Student: The target is the HPr-rel-A system PqqD family peptide chaperone, a bacterial protein, and the binder is an antibody Fv. H: and L: mark its heavy and light chains, each numbered sequentially from its first residue.
Target sequence: MKINPNLAINDTGFAFDPMTGHSYTLNSVALEIVQRLKQGQTEEEIATGLADEFDADPVIILKDLLDFIEILRNYELLEHE
Starting antibody sequence: VH: QVQLVQSGAEVKKPGSSVKVSCKASGGTISLFRISWVRQAPGQGLEWMGWIFPLFGITNYAQKFQGRVIITADESSNTAYMELNSLKSEDTAVYYCAKKQELITIGFRKKHASFSNIWGQGTMVTVSS VL: DIVLTQTPLSLPVSLGDQASISCRSSQSVVFPAGDTYLHWYLQKPGQSPKLLIYKVSNRFSGVPDRFSGSGSGTDFTLKISRVEAEDLGVYFCSQRARGGASTFGAGTKLELK

Predicted starting complex, target first:
């Protein structure tokens, strides 16, 4: 799974896709997840990292992460297959 | 409340250029997607292009590619549309518009809002 | 470019009539997420266009509930359940395709008989 290669993202979480005309604002956690996906991390790697960062259960974080990834897909922040 | 105010009417000769301004208030133009649309007298609406100034990204309609230049100046909070090599067929009212869906995404929440705000229009007459 | 064909181009009505305006696209404008950026505008003489309906069926803020939009694929409809004098003018459909380009229909003039 890859982030949409056309997506312009800045350091404060503003994003724009010129192909769709969609504008986005991402909070700090959402931006971190998107950046880890751009680095090629797997869902399990991201969930572990977030669970360590927040001292939380990685199983719970993974469930919420998968839901978040579907939000990214539905709003076209992920590359099409 | 966001408002877009355009420059006044212009009369131009064929072969010349026009630059129409679109000043924003109630918001920061760099965060807007500003579209330009024209309407010849008694005719329909025709999209010309847009700019998203924060990222410096533009998109031009194929018909106007090579003749239109859309820019923005963040210090004056103003977008511009310049149309070159004017012809009589370019006689129209030119509108700027903020037409934008903004999607806010957090780890466990999302929200989308839709914005549609038009300038008052600028009549450009091209006559010999 | 995607062509939007509006029918009819002129629609004479009496006040209180129901009105229906069609917009047909030359190809599907559905995004992978299922959204369709098909919008309806009303333009009165000497004014800029005003948004009525966005994304097929969503009424914009302040638009009366006598306006409704519907459709899917390539066929879209705007309905006015009871025409009022303030509804007279030219109605445009518009679309935004992937790639960011936009087009408009030729317009439908809603006018008194």
């Amino acid at each position: 799974m890859k982030i949409n290669p056309n997506l312009a993202i800045n350091d404060t979480g503003f994003a724009f896709d010129p192909m769709t005309g969609h504008s986005y604002t991402l909070n700090s956690v959402a931006l971190e997840i998107v950046q880890r996906l751009k680095q090629g991390q797997t869902e399990e790697e991201i969930a572990t990292g977030l669970a360590d960062e927040f001292d939380a259960d990685p199983v719970i974080i993974l469930k919420d992460l998968l839901d978040f990834i579907e939000i990214l897909r539905n709003y076209e922040l992920l590359e099409h297959e | 409340q966001v408002q877009l105010v355009q420059s006044g009417a212009e009369v131009k000769k064929p072969g010349s250029s026009v630059k129409v301004s679109c000043k924003a208030s109630g918001g920061t133009i760099s965060l807007f997607r500003i579209s330009w649309v024209r309407q010849a007298p008694g005719q329909g609406l025709e999209w010309m292009g847009w700019i998203f100034p924060l990222f410096g990204i533009t998109n031009y309609a194929q018909k106007f590619q090579g003749r239109v230049i859309i820019t923005a100046d963040e210090s004056s909070n103003t977008a511009y549309m310049e149309l070159n090599s004017l012809k009589s067929e370019d006689t129209a009212v030119y509108y700027c518009a903020k037409k934008q869906e903004l999607i806010t995404i957090g780890f466990r929440k999302k929200h989308a809002s839709f914005s549609n705000i038009w300038g008052q229009g600028t009549m450009v007459t091209v006559s010999s | 470019d995607i062509v939007l064909t509006q029918t009819p181009l002129s629609l004479p009505v009496s006040l209180g009539d129901q009105a229906s305006i069609s917009c047909r696209s030359s190809q599907s404008v559905v995004f992978p997420a299922g959204d369709t950026y098909l919008h309806w505008y009303l333009q009165k003489p000497g004014q800029s266009p005003k948004l009525l309906i966005y994304k097929v069926s969503n009424r914009f803020s302040g638009v009366p509930d006598r306006f409704s939009g519907s459709g899917s694929g390539t066929d879209f409809t705007l309905k006015i359940s009871r025409v009022e004098a303030e509804d007279l003018g030219v109605y445009f459909c518009s679309q935004r395709a992937r790639g960011g380009a936009s087009t408009f229909g030729a317009g439908t003039k809603l006018e008194l008989k």
All the structures and binding outcomes we discuss are computed predictions; none has been measured. The first candidate carries H:W50Q, in CDR-H2. What does the replacement do?

Tutor: It is predicted to weaken binding severely, so the parent sequence stays as it is. H:Trp50 lies against the target's Phe16, on a strand, and Pro18, in the loop that follows. With glutamine there, the model no longer settles on a reliable placement for the antibody, so the new contacts can't be read. A likely reason is that a smaller, polar side chain is a poor substitute for a broad aromatic one against Phe and Pro.

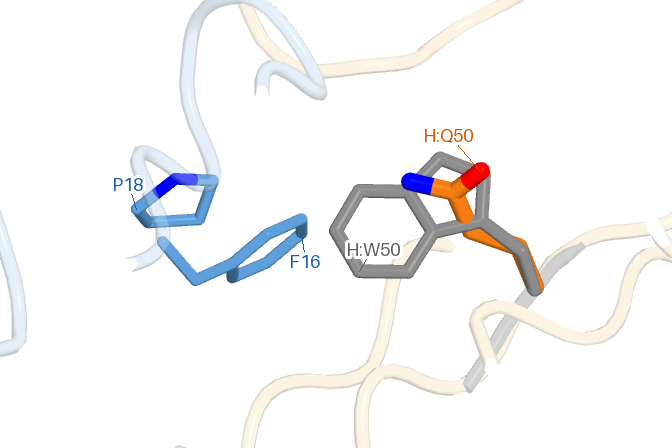
H:W50Q laid onto the parent's pose, with the old side chain gray, the new one orange, and target residues Phe16 and Pro18 blue. Here and below, any dashes link polar atoms that lie close in one sampled model; only those that persist from model to model count as bonds in the text.

Student: Next is H:I105L, in CDR-H3. Both side chains are hydrophobic and the same size. Does the swap matter?

Tutor: Yes, it is favored by the calculation, and H:Leu105 joins the parent sequence. H:Ile105 touches the target's Tyr24, Leu26, Phe68 and Leu77, while its backbone hydrogen-bonds with the backbone of Thr25 and Asn27. Leucine keeps those backbone bonds but touches only Tyr24 and Tyr75. That is a shorter list of neighbors, so the contacts don't explain the gain. What they do show is that a hydrophobic residue remains and the backbone pairing survives.

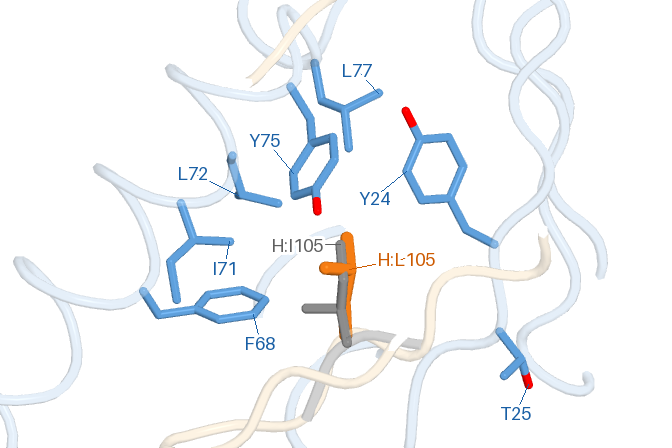
H:I105L, with target residues Tyr24, Thr25, Phe68, Ile71, Leu72, Tyr75 and Leu77.

Student: Now the light chain. What happens with L:R98I, in CDR-L3?

Tutor: This replacement is predicted to weaken binding, and it is not kept. L:Arg98 forms a salt bridge with the target's Glu76, in a loop. Isoleucine has no charge to offer and merely grazes Met19. Losing the pairing of opposite charges probably accounts for the drop.

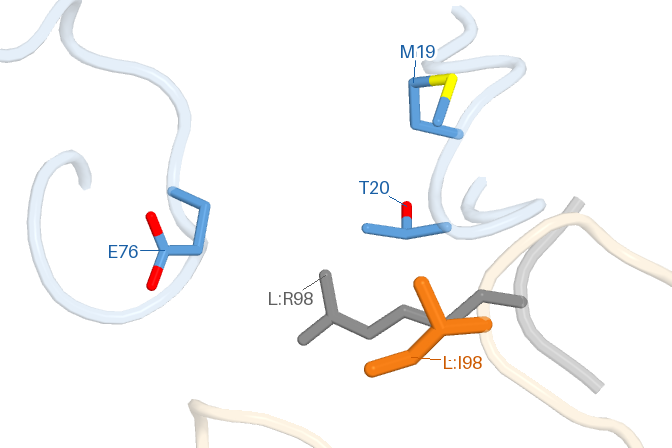
L:R98I, with target residues Met19, Thr20 and Glu76.

Student: Back in CDR-H3, H:L102W puts a large aromatic ring where a leucine was. How does that candidate fare?

Tutor: The calculation sees essentially no difference, so leucine stays. H:Leu102 rests against Phe14, Ser23, Tyr24 and Thr25 on the target's strands, and tryptophan touches the same four. Nearby, H:Thr104 trades its packing on Thr25 for a hydrogen bond to it, and H:Gln100 no longer packs on Ser23. The extra bulk seems to be tolerated without reaching any new part of the target.

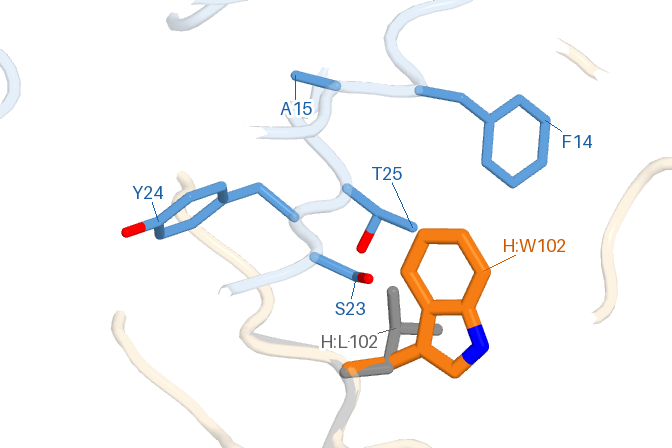
H:L102W, with target residues Phe14, Ala15, Ser23, Tyr24 and Thr25.

Student: The next candidate has H:G106L, also in CDR-H3. What does a side chain do at a glycine position?

Tutor: It is strongly disfavored by the calculation, and glycine remains. H:Gly106 sits close to the target's Asn27, Ala30 and Phe68 but makes only slight contact with them. With leucine, the model gives no dependable placement. Perhaps there is too little room for a bulky side chain so near the target.

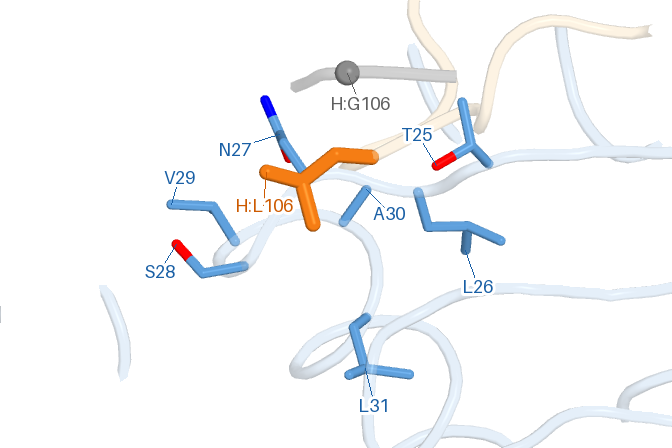
H:G106L laid onto the parent's pose, with target residues Thr25, Leu26, Asn27, Ser28, Val29, Ala30 and Leu31.

Student: What about L:R96P, in CDR-L3?

Tutor: Binding is predicted to weaken, so the arginine is retained. The side chain of L:Arg96 hydrogen-bonds to the backbone of Thr20, in a target loop. Proline has no polar side chain to replace that bond, and it finds no lasting contact of its own. The neighborhood suffers too: L:Phe31 stops packing on Thr20, and L:Tyr37 loses a hydrogen bond to His22.

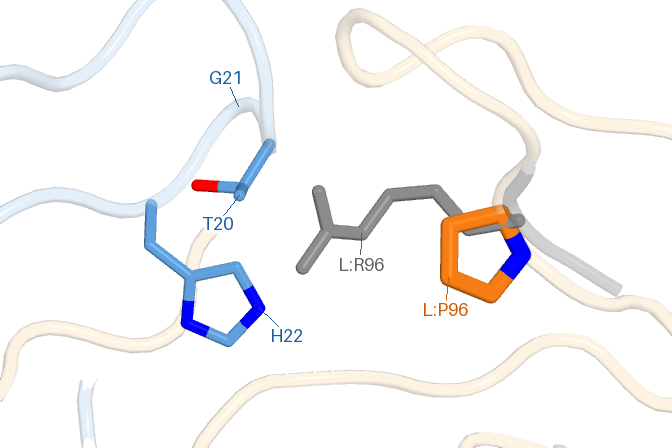
L:R96P, with target residues Thr20, Gly21 and His22.

Student: Then H:F55Q, in CDR-H2. What does the phenylalanine do there, and what does glutamine do instead?

Tutor: The replacement is disfavored by the calculation, and the parent sequence keeps its phenylalanine. H:Phe55 reaches a whole patch of target strand residues: Ala8, Ile9, Asn10, Phe14, Ala15 and Phe16. Glutamine holds on to Ala8 alone. The patch is mostly hydrophobic, so a polar side chain probably makes poor use of it.

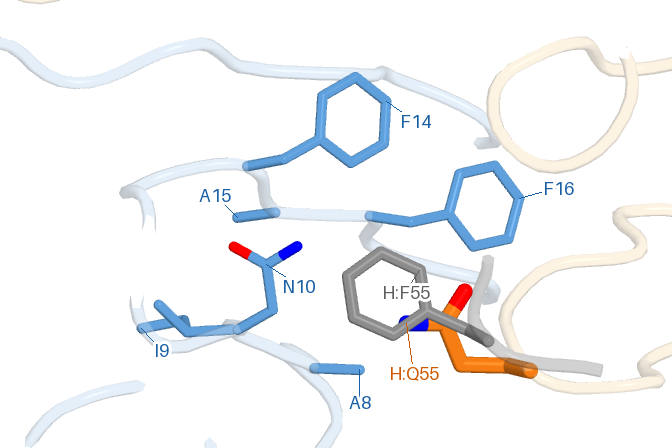
H:F55Q, with target residues Ala8, Ile9, Asn10, Phe14, Ala15 and Phe16.

Student: L:R98K returns to the arginine that pairs with Glu76, but this time the positive charge is kept. Is charge enough?

Tutor: Not in this model: L:R98K is predicted to weaken binding, and arginine stays. Lysine could in principle pair with the target's Glu76, yet the salt bridge is gone and the side chain only brushes Met19. L:Arg96 picks up a hydrogen bond to the backbone of Gly21, but the overall prediction is still a loss. Together with L:R98I, this suggests the position needs the salt bridge itself, not just a positive charge.

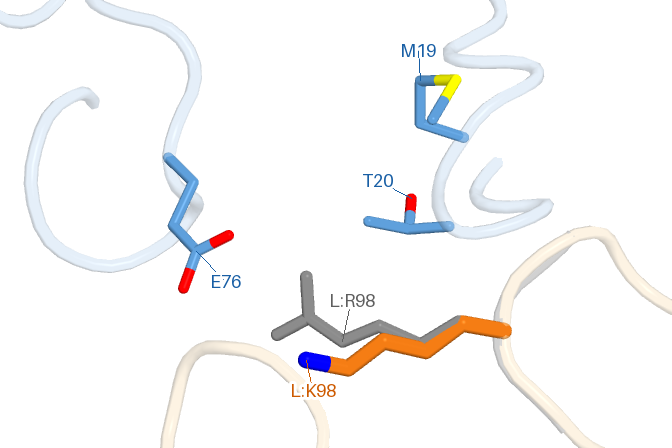
L:R98K, with target residues Met19, Thr20 and Glu76.

Student: What if a tryptophan replaces the glutamate in H:E101W, in CDR-H3?

Tutor: The calculation disfavors it heavily, so the glutamate is kept. H:Glu101 has only a light touch on the target's Ser23, which might make it look expendable. With tryptophan, however, the predicted placement becomes unreliable. The large ring may simply be hard to fit beside the target strand.

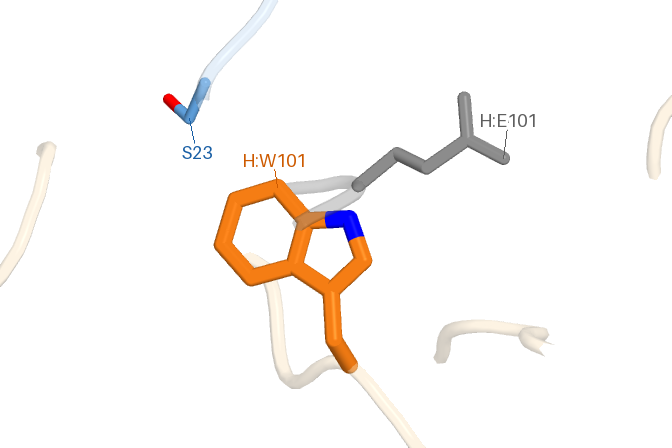
H:E101W laid onto the parent's pose, with target residue Ser23.

Student: H:F55R revisits the CDR-H2 phenylalanine, now with a long, charged side chain. How does it compare with the parent?

Tutor: It is predicted to weaken binding by a wide margin, and phenylalanine stays once more. Like glutamine, arginine keeps only the contact with Ala8 and gives up the rest of the patch. A charge set against a largely hydrophobic surface is a plausible reason for so large a loss.

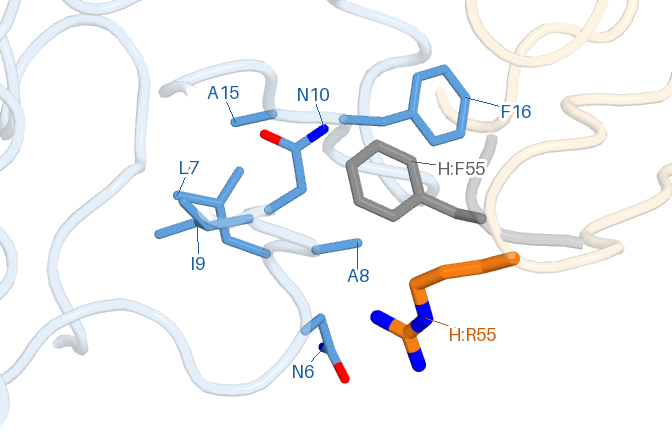
H:F55R, with target residues Asn6, Leu7, Ala8, Ile9, Asn10, Ala15 and Phe16.

Student: The next candidate goes the other way, from charged to hydrophobic: H:R33L, in CDR-H1. What changes?

Tutor: This one is predicted to strengthen binding, so H:Leu33 joins H:Leu105 in the parent sequence. H:Arg33 packs on the target's Phe16 but has no charged partner there. Leucine keeps Phe16 and adds Gly21, and a hydrophobic side chain likely suits that aromatic neighbor better. Other contacts shift as well. H:Phe52 now packs on Ser23, the backbone of H:Glu101 hydrogen-bonds to Ser23, and H:Thr104 hydrogen-bonds to Thr25 instead of packing on it, while H:Gln100 stops packing on Ser23.

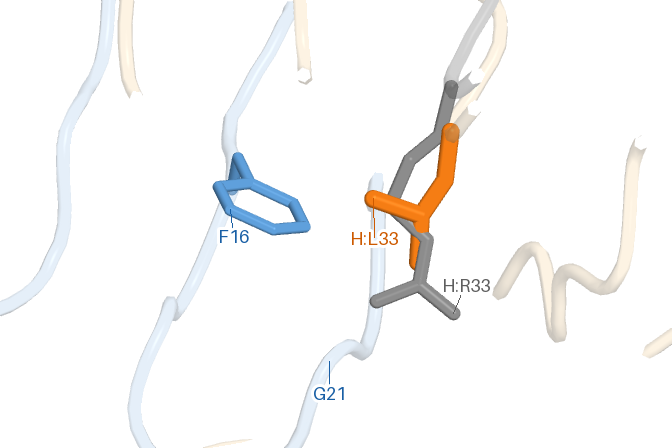
H:R33L, with target residues Phe16 and Gly21.

Student: H:I103L makes the same isoleucine-to-leucine swap as at H:105, two residues earlier in CDR-H3. Does it behave the same way?

Tutor: No, here the swap is predicted to weaken binding, and isoleucine stays. H:Ile103 packs on the target's His22, Tyr24 and Tyr75, and its backbone pairs with that of Ser23 and Thr25. Leucine keeps every one of those contacts, and H:Leu105 even gains Leu26. The contacts therefore offer no explanation for the loss.

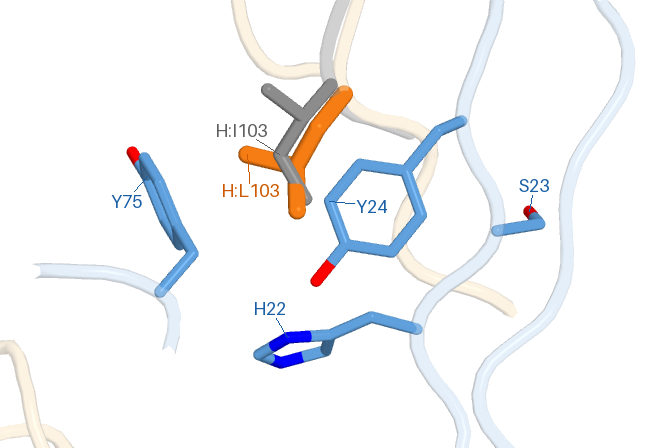
H:I103L, with target residues His22, Ser23, Tyr24 and Tyr75.

Student: On the light chain, L:A33L enlarges a small residue in CDR-L1. Does the added size help?

Tutor: There is no meaningful change in the prediction, so alanine remains. L:Ala33 just reaches the target's Asn74, at the end of a helix. Leucine packs on both Asn74 and Tyr75, but that added contact brings no predicted benefit.

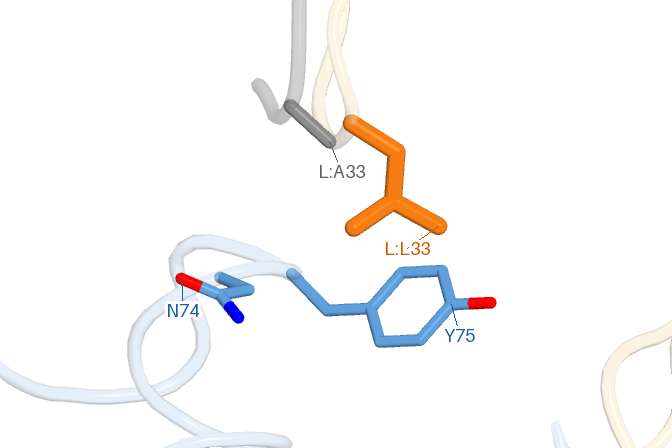
L:A33L, with target residues Asn74 and Tyr75.

Student: H:L102F brings another aromatic ring to the position where tryptophan was tried. What is the result?

Tutor: Phenylalanine is strongly disfavored by the calculation, and leucine stays. H:Leu102 now packs on the target's Ser23 and Tyr24; phenylalanine keeps Ser23 and loses Tyr24. L:Pro32 also lets go of Thr20 and Tyr75. There are gains elsewhere, with H:Gln100 on Ser23, H:Glu101 on His22, and a hydrogen bond from the backbone of L:Ala33 to Glu76. Since tryptophan made no difference in an earlier parent, aromaticity alone can't be the cause, and the contacts only partly account for so large a drop.

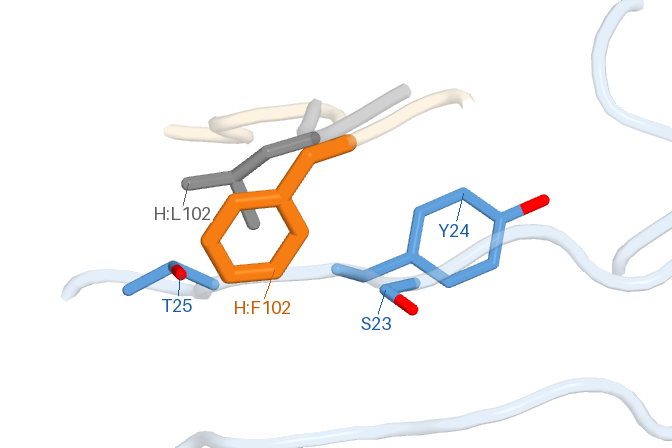
H:L102F, with target residues Ser23, Tyr24 and Thr25.

Student: And H:L102H, which puts a polar ring at the same place?

Tutor: Histidine is favored by the calculation, so the parent sequence now carries H:His102 along with H:Leu33 and H:Leu105. It packs on the target's Phe14, Ser23, Tyr24 and Thr25, and its side chain hydrogen-bonds to Ser23, including its backbone, and to Thr25. Those polar bonds, which leucine, tryptophan and phenylalanine can't supply here, are the probable advantage. Around it, H:Glu101 packs on His22, and L:Ala33 packs on Glu76 and bonds to it through its backbone. In exchange, the H:Glu101 backbone bond to Ser23, the H:Thr104 bond to Thr25 and the L:Pro32 contact with Thr20 disappear.

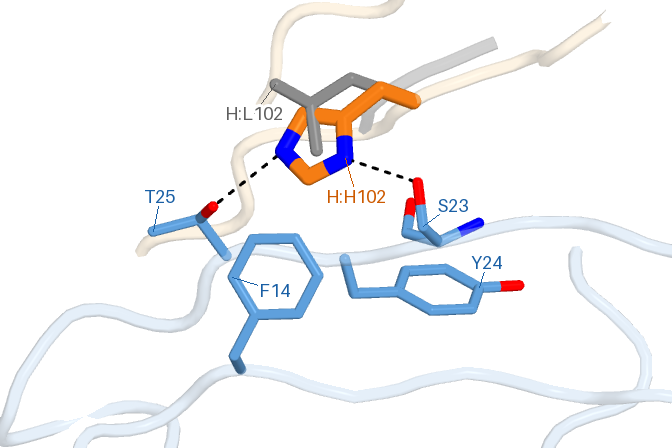
H:L102H, with target residues Phe14, Ser23, Tyr24 and Thr25.

Student: H:L33M then tests a more flexible hydrophobic side chain in CDR-H1. Is it any different from leucine?

Tutor: The prediction is practically unchanged, and leucine is retained. Methionine packs on the same target residues, Phe16 and Gly21. Both side chains are hydrophobic and similar in size, which fits the even result.

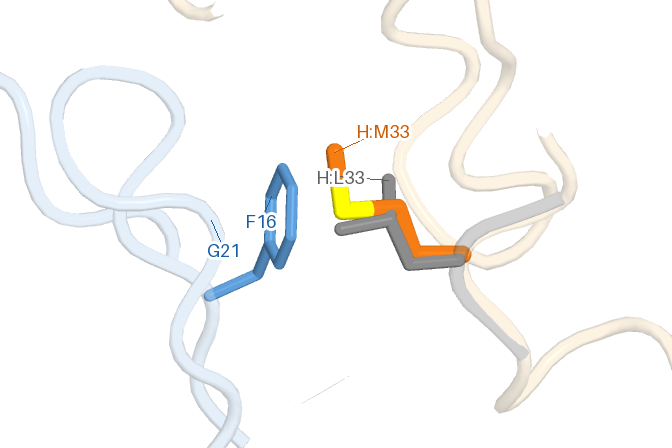
H:L33M, with target residues Phe16 and Gly21.

Student: Which sequence is the overall best, then?

Tutor: It is the parent sequence as it now stands, with H:R33L, H:L102H and H:I105L, and it is predicted to bind far more strongly than the starting antibody.
Final antibody sequence: VH: QVQLVQSGAEVKKPGSSVKVSCKASGGTISLFLISWVRQAPGQGLEWMGWIFPLFGITNYAQKFQGRVIITADESSNTAYMELNSLKSEDTAVYYCAKKQEHITLGFRKKHASFSNIWGQGTMVTVSS VL: DIVLTQTPLSLPVSLGDQASISCRSSQSVVFPAGDTYLHWYLQKPGQSPKLLIYKVSNRFSGVPDRFSGSGSGTDFTLKISRVEAEDLGVYFCSQRARGGASTFGAGTKLELK

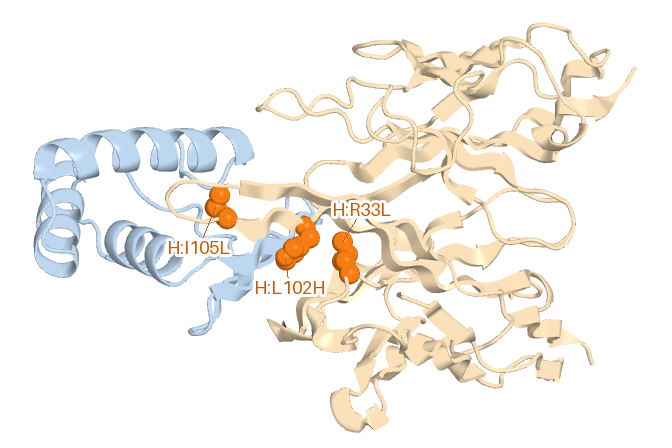
The whole final complex, with the target pale blue, the binder pale orange, and the side chains that differ from the start shown as orange spheres.

Student: What does this target want from a binder?

Tutor: The predictions favor hydrophobic side chains from CDR-H1 and CDR-H2 against the strand patch around Phe16. Keep aromatics at H:50 and H:55, where the polar or charged replacements tried all lose, and a hydrophobic residue at H:33, where leucine and methionine do equally well.

Along Ser23 to Thr25, CDR-H3 should keep its backbone pairing. A side chain that can also hydrogen-bond, like histidine at H:102, is favored there. Keep isoleucine at H:103 and leucine at H:105, though the contacts don't say why. Avoid bulk at H:101 and H:106, where tryptophan and leucine, respectively, cost the model its reliable placement.

From the light chain, the calculation favors arginine at L:98 to pair with Glu76, which neither lysine nor isoleucine manages, and arginine at L:96 to bond with the loop backbone near Thr20. Extra size at L:33 adds contact but no predicted gain, a reminder that more contact does not by itself mean stronger predicted binding.